The surface that this binder covered was a patch of strands and loops on a CHRD domain-containing protein from Sphingomonadales. The strands displayed a methionine, a valine, a threonine and several histidines, and the loops around them were rich in proline.

The target's sequence was: MRMILLTLASAMMAAPVLAADPVTLKATLAGSADTDADGTGAATVTVDTTKNEVCYKLTVSGIDPATMAHIHKGAAGASGPVVVPFDPPTNGSSEGCKPVTAEVSAAIATNPGDYYVNVHNAAFPKGAIRGQLGK

The 94-residue minibinder started as: QYGFKLEKADDGSIVVKINKKFKIKESLKILIEYFLSKDFYYIEAMIKADSEKTAKKIAKELIKELKKKYDFNPPPAVKRGDVWAFEAPAKLKQ

Computed backbone of the complex, before any changes:
């Protein structure tokens, strides 16, 4: 007649949905003989594979005002397509966050050395300074 | 009113040269088309002109010309130093 309330604490197998911590990547930006050899810069890039978001901080020196900045896909010494457009460091610095697809966030986080940050200006429209991403 | 001449550079970029017949001085020349895959591109442009009004008119006409070839809807051009710039993904019309 009286029901015994069994409160079994179910060990919920709450495998967390893997909320990976964001990956912080850096690039040293430099010119070459074919680009802005006197230009320098630095990029800090944070890739959040849970939010599918790329945040960045760019600083540059010794270049004409930047018109565009991106992450491109390409190994060292190679050129390749735009993958993540940034607001350019026109006045010397820029920072912000950009949404990306899950494929893009995962790819950059997993193989950062296949990607480079590139800063363009009118003098060097294909890029004034660049650097590979790495941990 | 404005004449556009597209000139392809050896590296696959395209330069837009604007004639001065309408008192548009030496103007922006740079249009880059990055191939992404099959029908998908990324397009960048930089426009230098004597005034903001002229640069915006050139950008509008360039975008109109690009829309003949692509589904292409860039944000308005933004001033970056001495040039106005726009960029966006583009898909070849079939």
């Amino acid at each position: 007649m009286r029901m015994i309330l069994l409160t079994l604490a179910s060990a919920m197998m709450a495998a967390p949905v893997l909320a990976a911590d964001p990956v912080t990547l850096k690039a040293t930006l430099a010119g070459s003989a074919d680009t802005d050899a006197d230009g320098t810069g630095a990029a800090t890039v944070t890739v959040d594979t849970t939010k599918n978001e790329v945040c960045y901080k760019l600083t540059v020196s010794g270049i004409d005002p930047a018109t565009m900045a991106h992450i491109h896909k390409g190994a060292a010494g190679a050129s390749g397509p735009v993958v993540v457009p940034f607001d350019p460091p026109t006045n010397g610095s820029s920072e912000g966050c950009k949404p990306v697809t899950a494929e893009v966030s995962a790819a950059i986080a997993t193989n950062p050395g296949d990607y480079y940050v590139n800063v363009h200006n009118a003098a060097f429209p294909k890029g004034a300074i660049r650097g590979q991403l790495g941990k | 009113q404005y004449g556009f001449k597209l000139e392809k550079a050896d590296d696959g970029s395209i330069v837009v040269k604007i004639n001065k017949k309408f008192k548009i001085k030496e103007s922006l020349k740079i249009l880059i088309e990055y191939f992404l895959s099959k029908d998908f591109y990324y397009i960048e442009a930089m426009i230098k002109a004597d005034s903001e009004k002229t640069a915006k008119k050139i950008a509008k006409e360039l975008i109109k010309e690009l829309k003949k070839k692509y589904d292409f809807n860039p944000p308005p051009a933004v001033k970056r130093g001495d040039v106005w710039a726009f960029e966006a993904p583009a898909k070849l019309k079939q």

All structures and effects on binding were computed by a model, not measured. Each design was made from the best one so far, the parent. Substitutions were always in the binder, and the residues they touched were the target's.

We began with D11P, at a loop aspartate that had no steady contact with the target. Computed binding fell sharply, and the binder could not be placed reliably. Proline may have restricted a backbone shape that the loop needed.

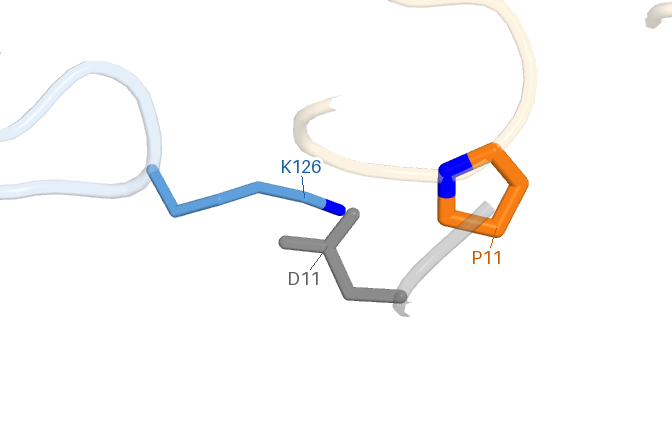
D11P is overlaid on the parent's pose near K126, with the old side chain gray, the new one orange and target residues blue. In every panel, a dashed line is a polar contact in that particular model; the text goes by what most predictions agree on, which may be fewer bonds.

R80V replaced a fourth-strand arginine that lay against T67, P88 and T90. The modelled interaction got weaker. Valine kept T67 and T90 but traded P88 for P65, and the binder shifted, losing several helix contacts. Arginine's reach probably mattered.

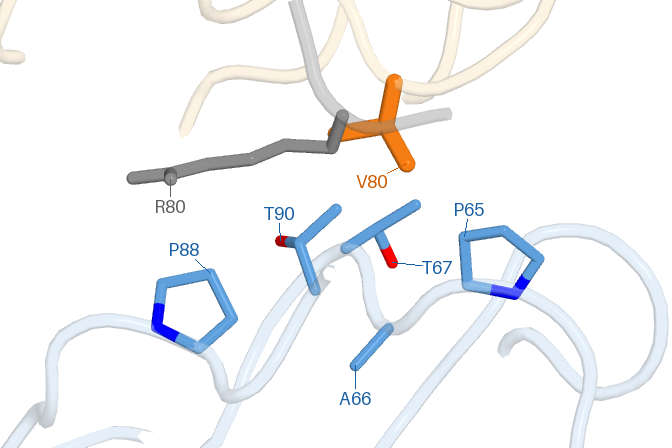
R80V is shown with target P65, T67, P88 and T90.

D11E+Y34K+M46K changed the loop aspartate, a helix tyrosine touching H72 and V82, and a third-strand methionine nestled among T67, N121, A122 and P125. Computed binding dropped steeply, leaving no dependable pose. Burying lysine's charge could have been costly, but the three effects were not separated.

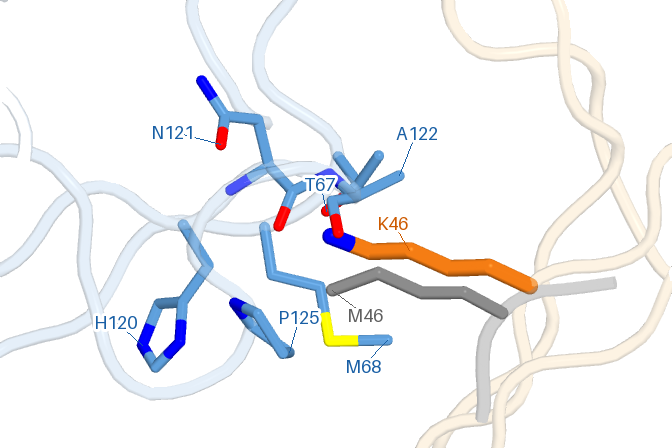
M46K is overlaid on the parent's pose among target T67, N121, A122 and P125.

E44N shortened and neutralized a third-strand glutamate resting on M68 and H70. Computed binding went down. Asparagine touched only M68, and contacts elsewhere rearranged, suggesting that a short polar side chain covered this spot poorly.

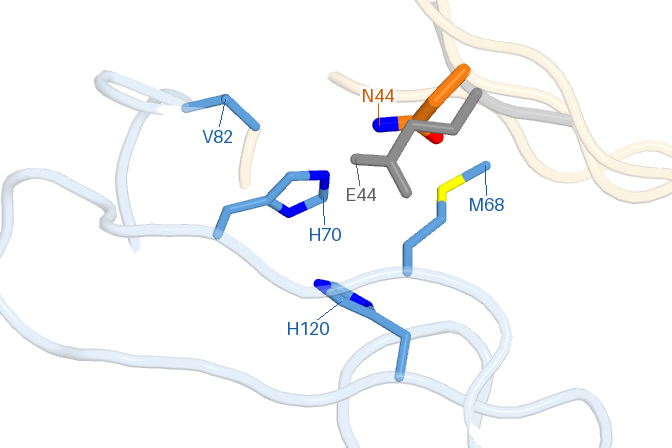
E44N appears with target M68, H70, V82 and H120.

D11E alone lengthened the loop aspartate, which had no regular partner, by one carbon. The modelled interaction became far weaker, with no trustworthy placement. The contacts did not explain why, but the earlier triple substitution need not have suffered from its lysines.

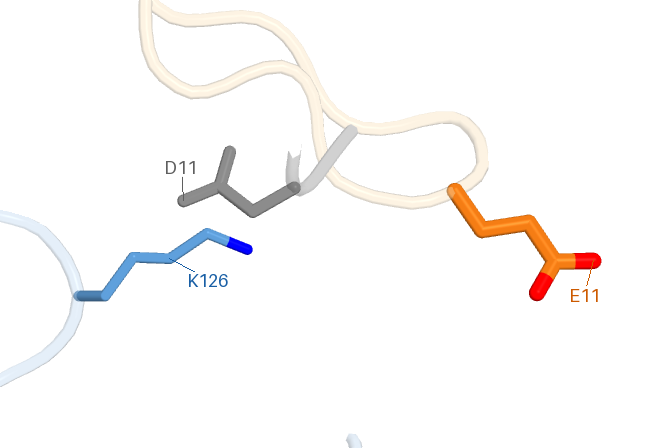
D11E is superimposed on the parent's pose near target K126.

D11Q put a neutral amide at that same unengaged position. Computed binding went up, and this became the parent. Glutamine grazed H72, P81 and V82. Binder V15 gained P125, Y41 gained P81 and M46 gained M68, while helix residues I30 and I32 left P125 and Y34 left H72. Since glutamine and glutamate are similar in size, neutrality probably helped in this setting.

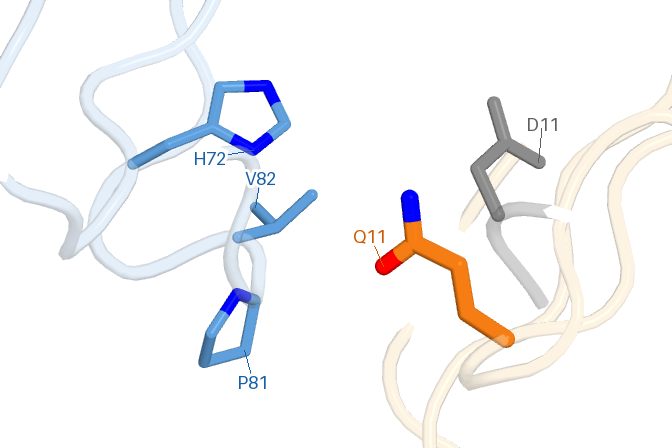
D11Q is shown with target H72, P81 and V82, the old binder overlaid on the new pose.

V15M+R80L altered the second-strand valine now on P125 and the arginine spanning T67, P88 and T90. The result was a large fall in computed binding, without a credible pose. Methionine may have crowded P125, or leucine may have lacked arginine's length and polar tip.

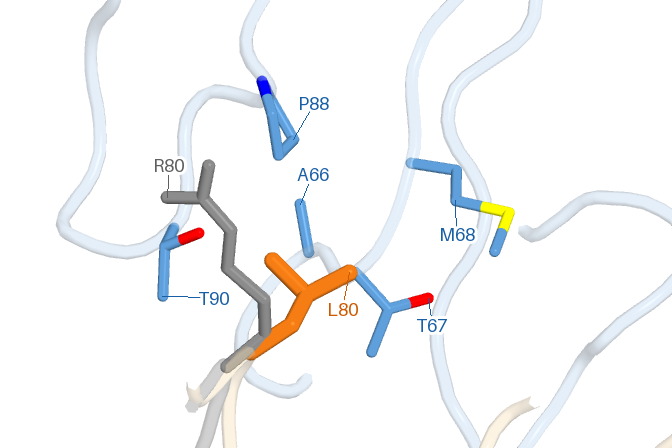
R80L is overlaid on the parent's pose beside target T67, P88 and T90.

E44Y+M46Q changed two strand neighbors: the glutamate, now touching just M68, and the methionine on T67, M68, N121 and P125. The modelled interaction weakened. Tyrosine spread across M68, H70, V82 and H120, but glutamine kept only T67, to which it hydrogen-bonded, and binder R80 lost T90. Losing methionine's broad packing plausibly outweighed the gains.

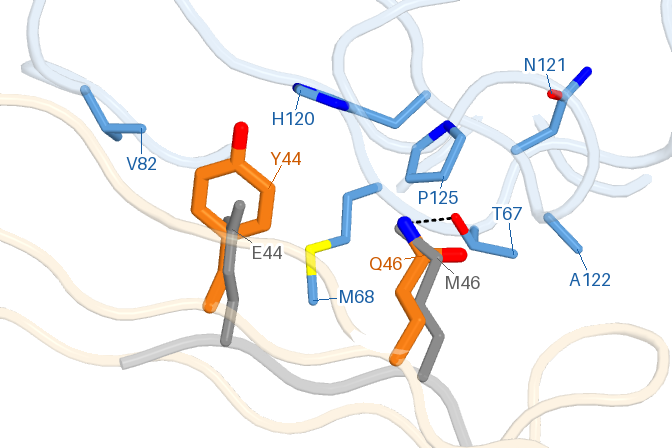
E44Y+M46Q appears with target T67, M68, V82, H120 and P125.

R80V was then tried on the Q11 parent, where arginine still met T67, P88 and T90. Computed binding fell a long way, and no pose was convincing. Two backgrounds now suggested that a short, branched side chain could not replace this arginine.

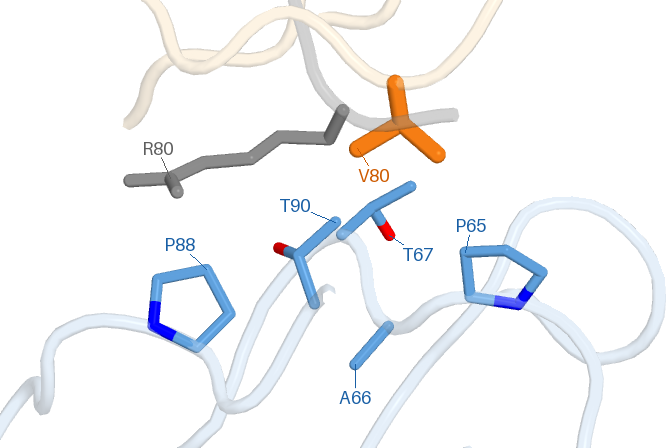
R80V is drawn beside target P65, T67, P88 and T90.

Q11D+L62F+R80L changed the glutamine skimming H72, P81 and V82, a second-helix leucine without steady target contact, and the arginine on T67, P88 and T90. The modelled interaction was much weaker and the placement uncertain. Undoing the helpful glutamine and removing arginine may both have contributed.

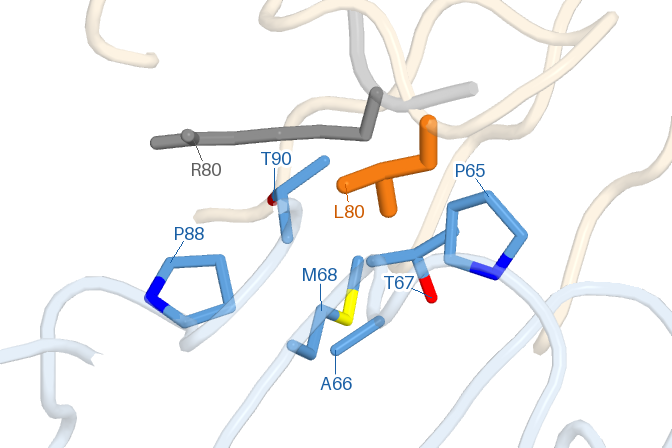
R80L is superimposed on the parent's pose near target T67, M68, P88 and T90.

R80H offered T67, P88 and T90 a polar ring in place of their arginine. Computed binding plunged, and the model found no reliable arrangement. Histidine is shorter and mostly neutral, so polarity alone was apparently insufficient.

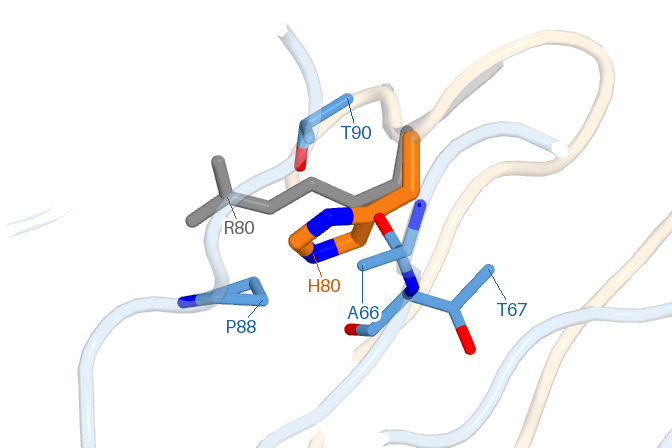
R80H is overlaid on the parent's pose with target A66, T67, P88 and T90.

Y41N+E44M replaced a loop tyrosine on P81 and the glutamate on M68. The modelled interaction got stronger, and both substitutions joined Q11 in the parent. Asparagine made no lasting contact, while methionine stayed against M68. A flexible nonpolar chain probably suited that target methionine better than a carboxylate, although neither substitution was tested alone.

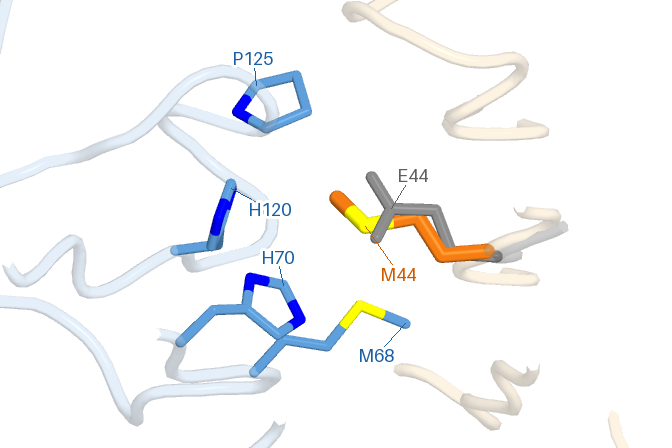
E44M is shown with target M68, H70, H120 and P125.

D10E+Q11D+M44P changed a loop aspartate brushing S79 and G80, the glutamine now resting on P81, and the methionine on M68. Computed binding went far down, with no well-defined pose. Proline was a likely culprit, since it lacks the backbone hydrogen used in strand pairing, but the loop substitutions could also have mattered.

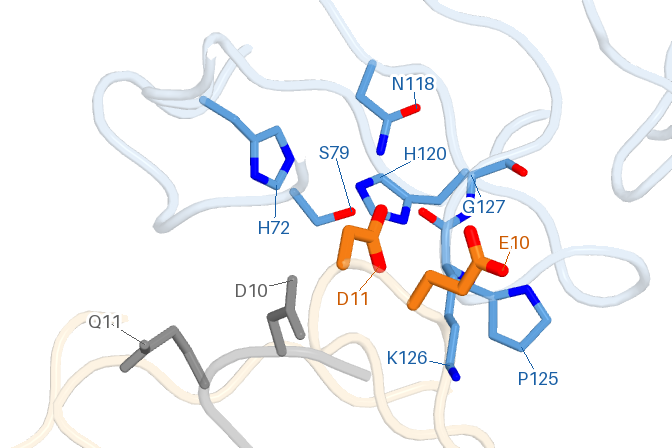
D10E+Q11D is overlaid on the parent's pose near target H72, S79, P125 and K126.

M44I+F72V exchanged the methionine on M68 and a loop phenylalanine lacking a steady target partner. This greatly weakened the modelled interaction. Isoleucine touched M68 and H70, and valine remained unengaged, but the binder moved: its E7 and V15 lost P125, and A9 lost K126. Branching at 44 or altered internal packing at 72 might have caused the shift.

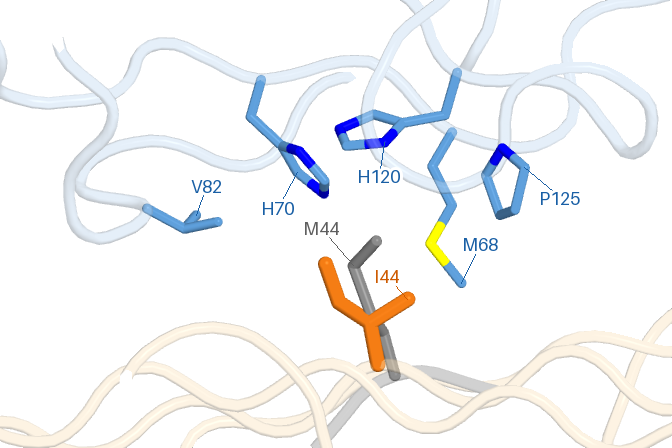
M44I appears among target M68, H70, V82, H120 and P125.

Q11D+E33K+S37E restored aspartate in place of the glutamine on P81 and changed two first-helix residues with no consistent target contact. Computed binding rose, and all three were carried forward. D11 lay against S79 and G80. Binder K17 gained a hydrogen bond to the backbone of A122 and packing against P125, while V83 left T67. K33 and E37 still had no steady partners, so any contribution was presumably indirect. The preference at 11 seemed to depend on the surrounding sequence.

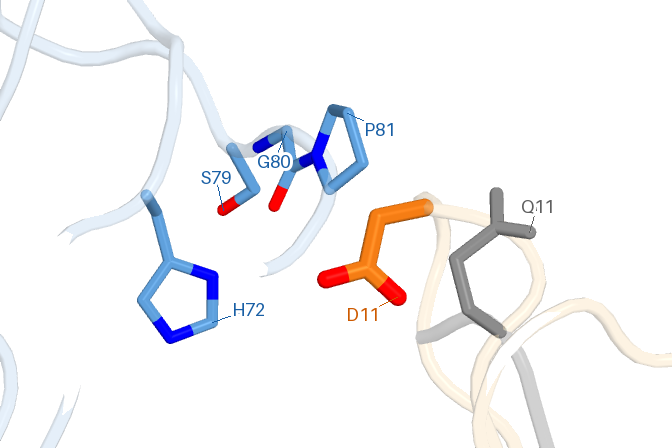
Q11D is shown with target H72, S79, G80 and P81, the old binder overlaid on the new pose.

K8Q+M46I+E87Y changed a first-strand lysine just reaching K126, the methionine contacting T67, M68, N121, A122 and P125, and a fifth-strand glutamate that leaned on M68 and hydrogen-bonded to H70. The modelled interaction weakened severely, and the binder's position became unclear. Disturbing either methionine's packing or glutamate's hydrogen bond could have accounted for it.

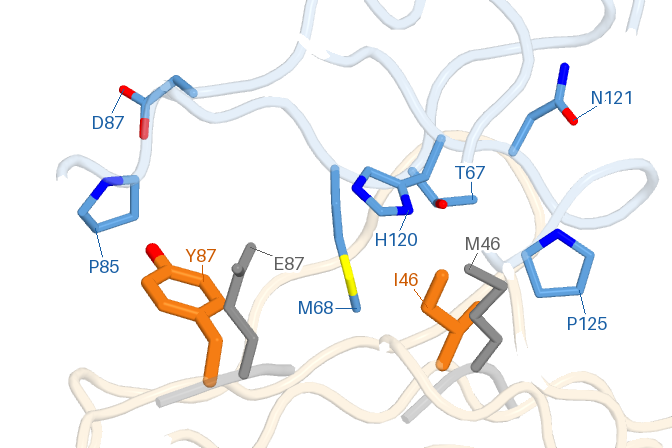
M46I+E87Y is overlaid on the parent's pose near target T67, M68, P85, N121 and P125.

A9D put a carboxylate on a first-strand alanine that sat against K126. Down went computed binding. Despite their opposite charges, aspartate only grazed the lysine, and binder M46 lost A122. Close nonpolar packing seemed more useful here than an added charge.

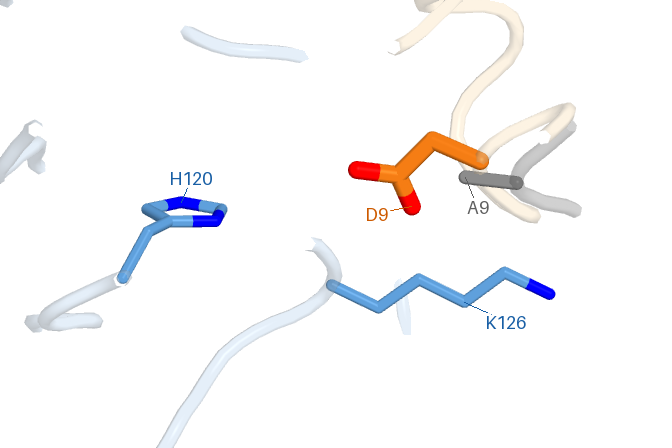
A9D is drawn with target H120 and K126.

The best design overall was therefore the one produced by Q11D+E33K+S37E. With position 11 back at aspartate, it differed from the start by E33K+S37E+Y41N+E44M. Its computed binding was far stronger than the start's, and its interface was predicted with confidence.

Its sequence was: QYGFKLEKADDGSIVVKINKKFKIKESLKILIKYFLEKDFNYIMAMIKADSEKTAKKIAKELIKELKKKYDFNPPPAVKRGDVWAFEAPAKLKQ

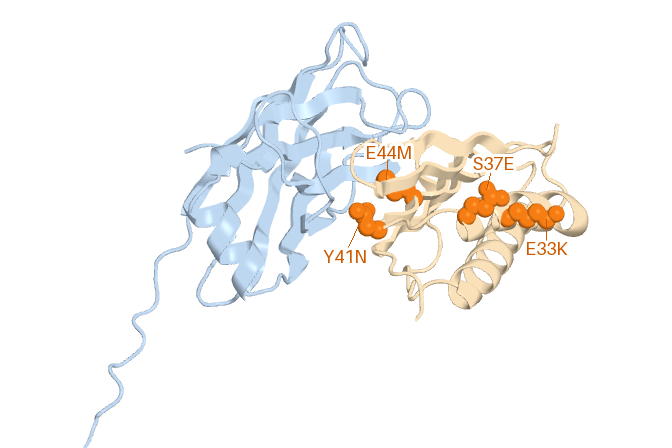
The whole final complex shows the target in pale blue and the binder in pale orange, with side chains that differ from the start as orange spheres.

For this target, the predictions favored long, flexible side chains presented on the binder's strands. M44 covered M68 and H120, M46 fitted among T67, M68, N121, A122 and P125, and R80 stretched across T67, P88 and T90. Arginine had the clearest support, since every single substitution there lowered computed binding. Around these, binder Y42 met V82, E7 and V15 met P125, and the small A9 met K126, while E87 and K17 supplied hydrogen bonds to H70 and the backbone of A122, respectively.

The predictions argued against shortening R80, against asparagine at 44 or aspartate at 9, and, in the starting background, against proline or glutamate at 11. They also disfavored replacing M46 or E87 and putting proline or isoleucine at 44, although that evidence came only from combined substitutions.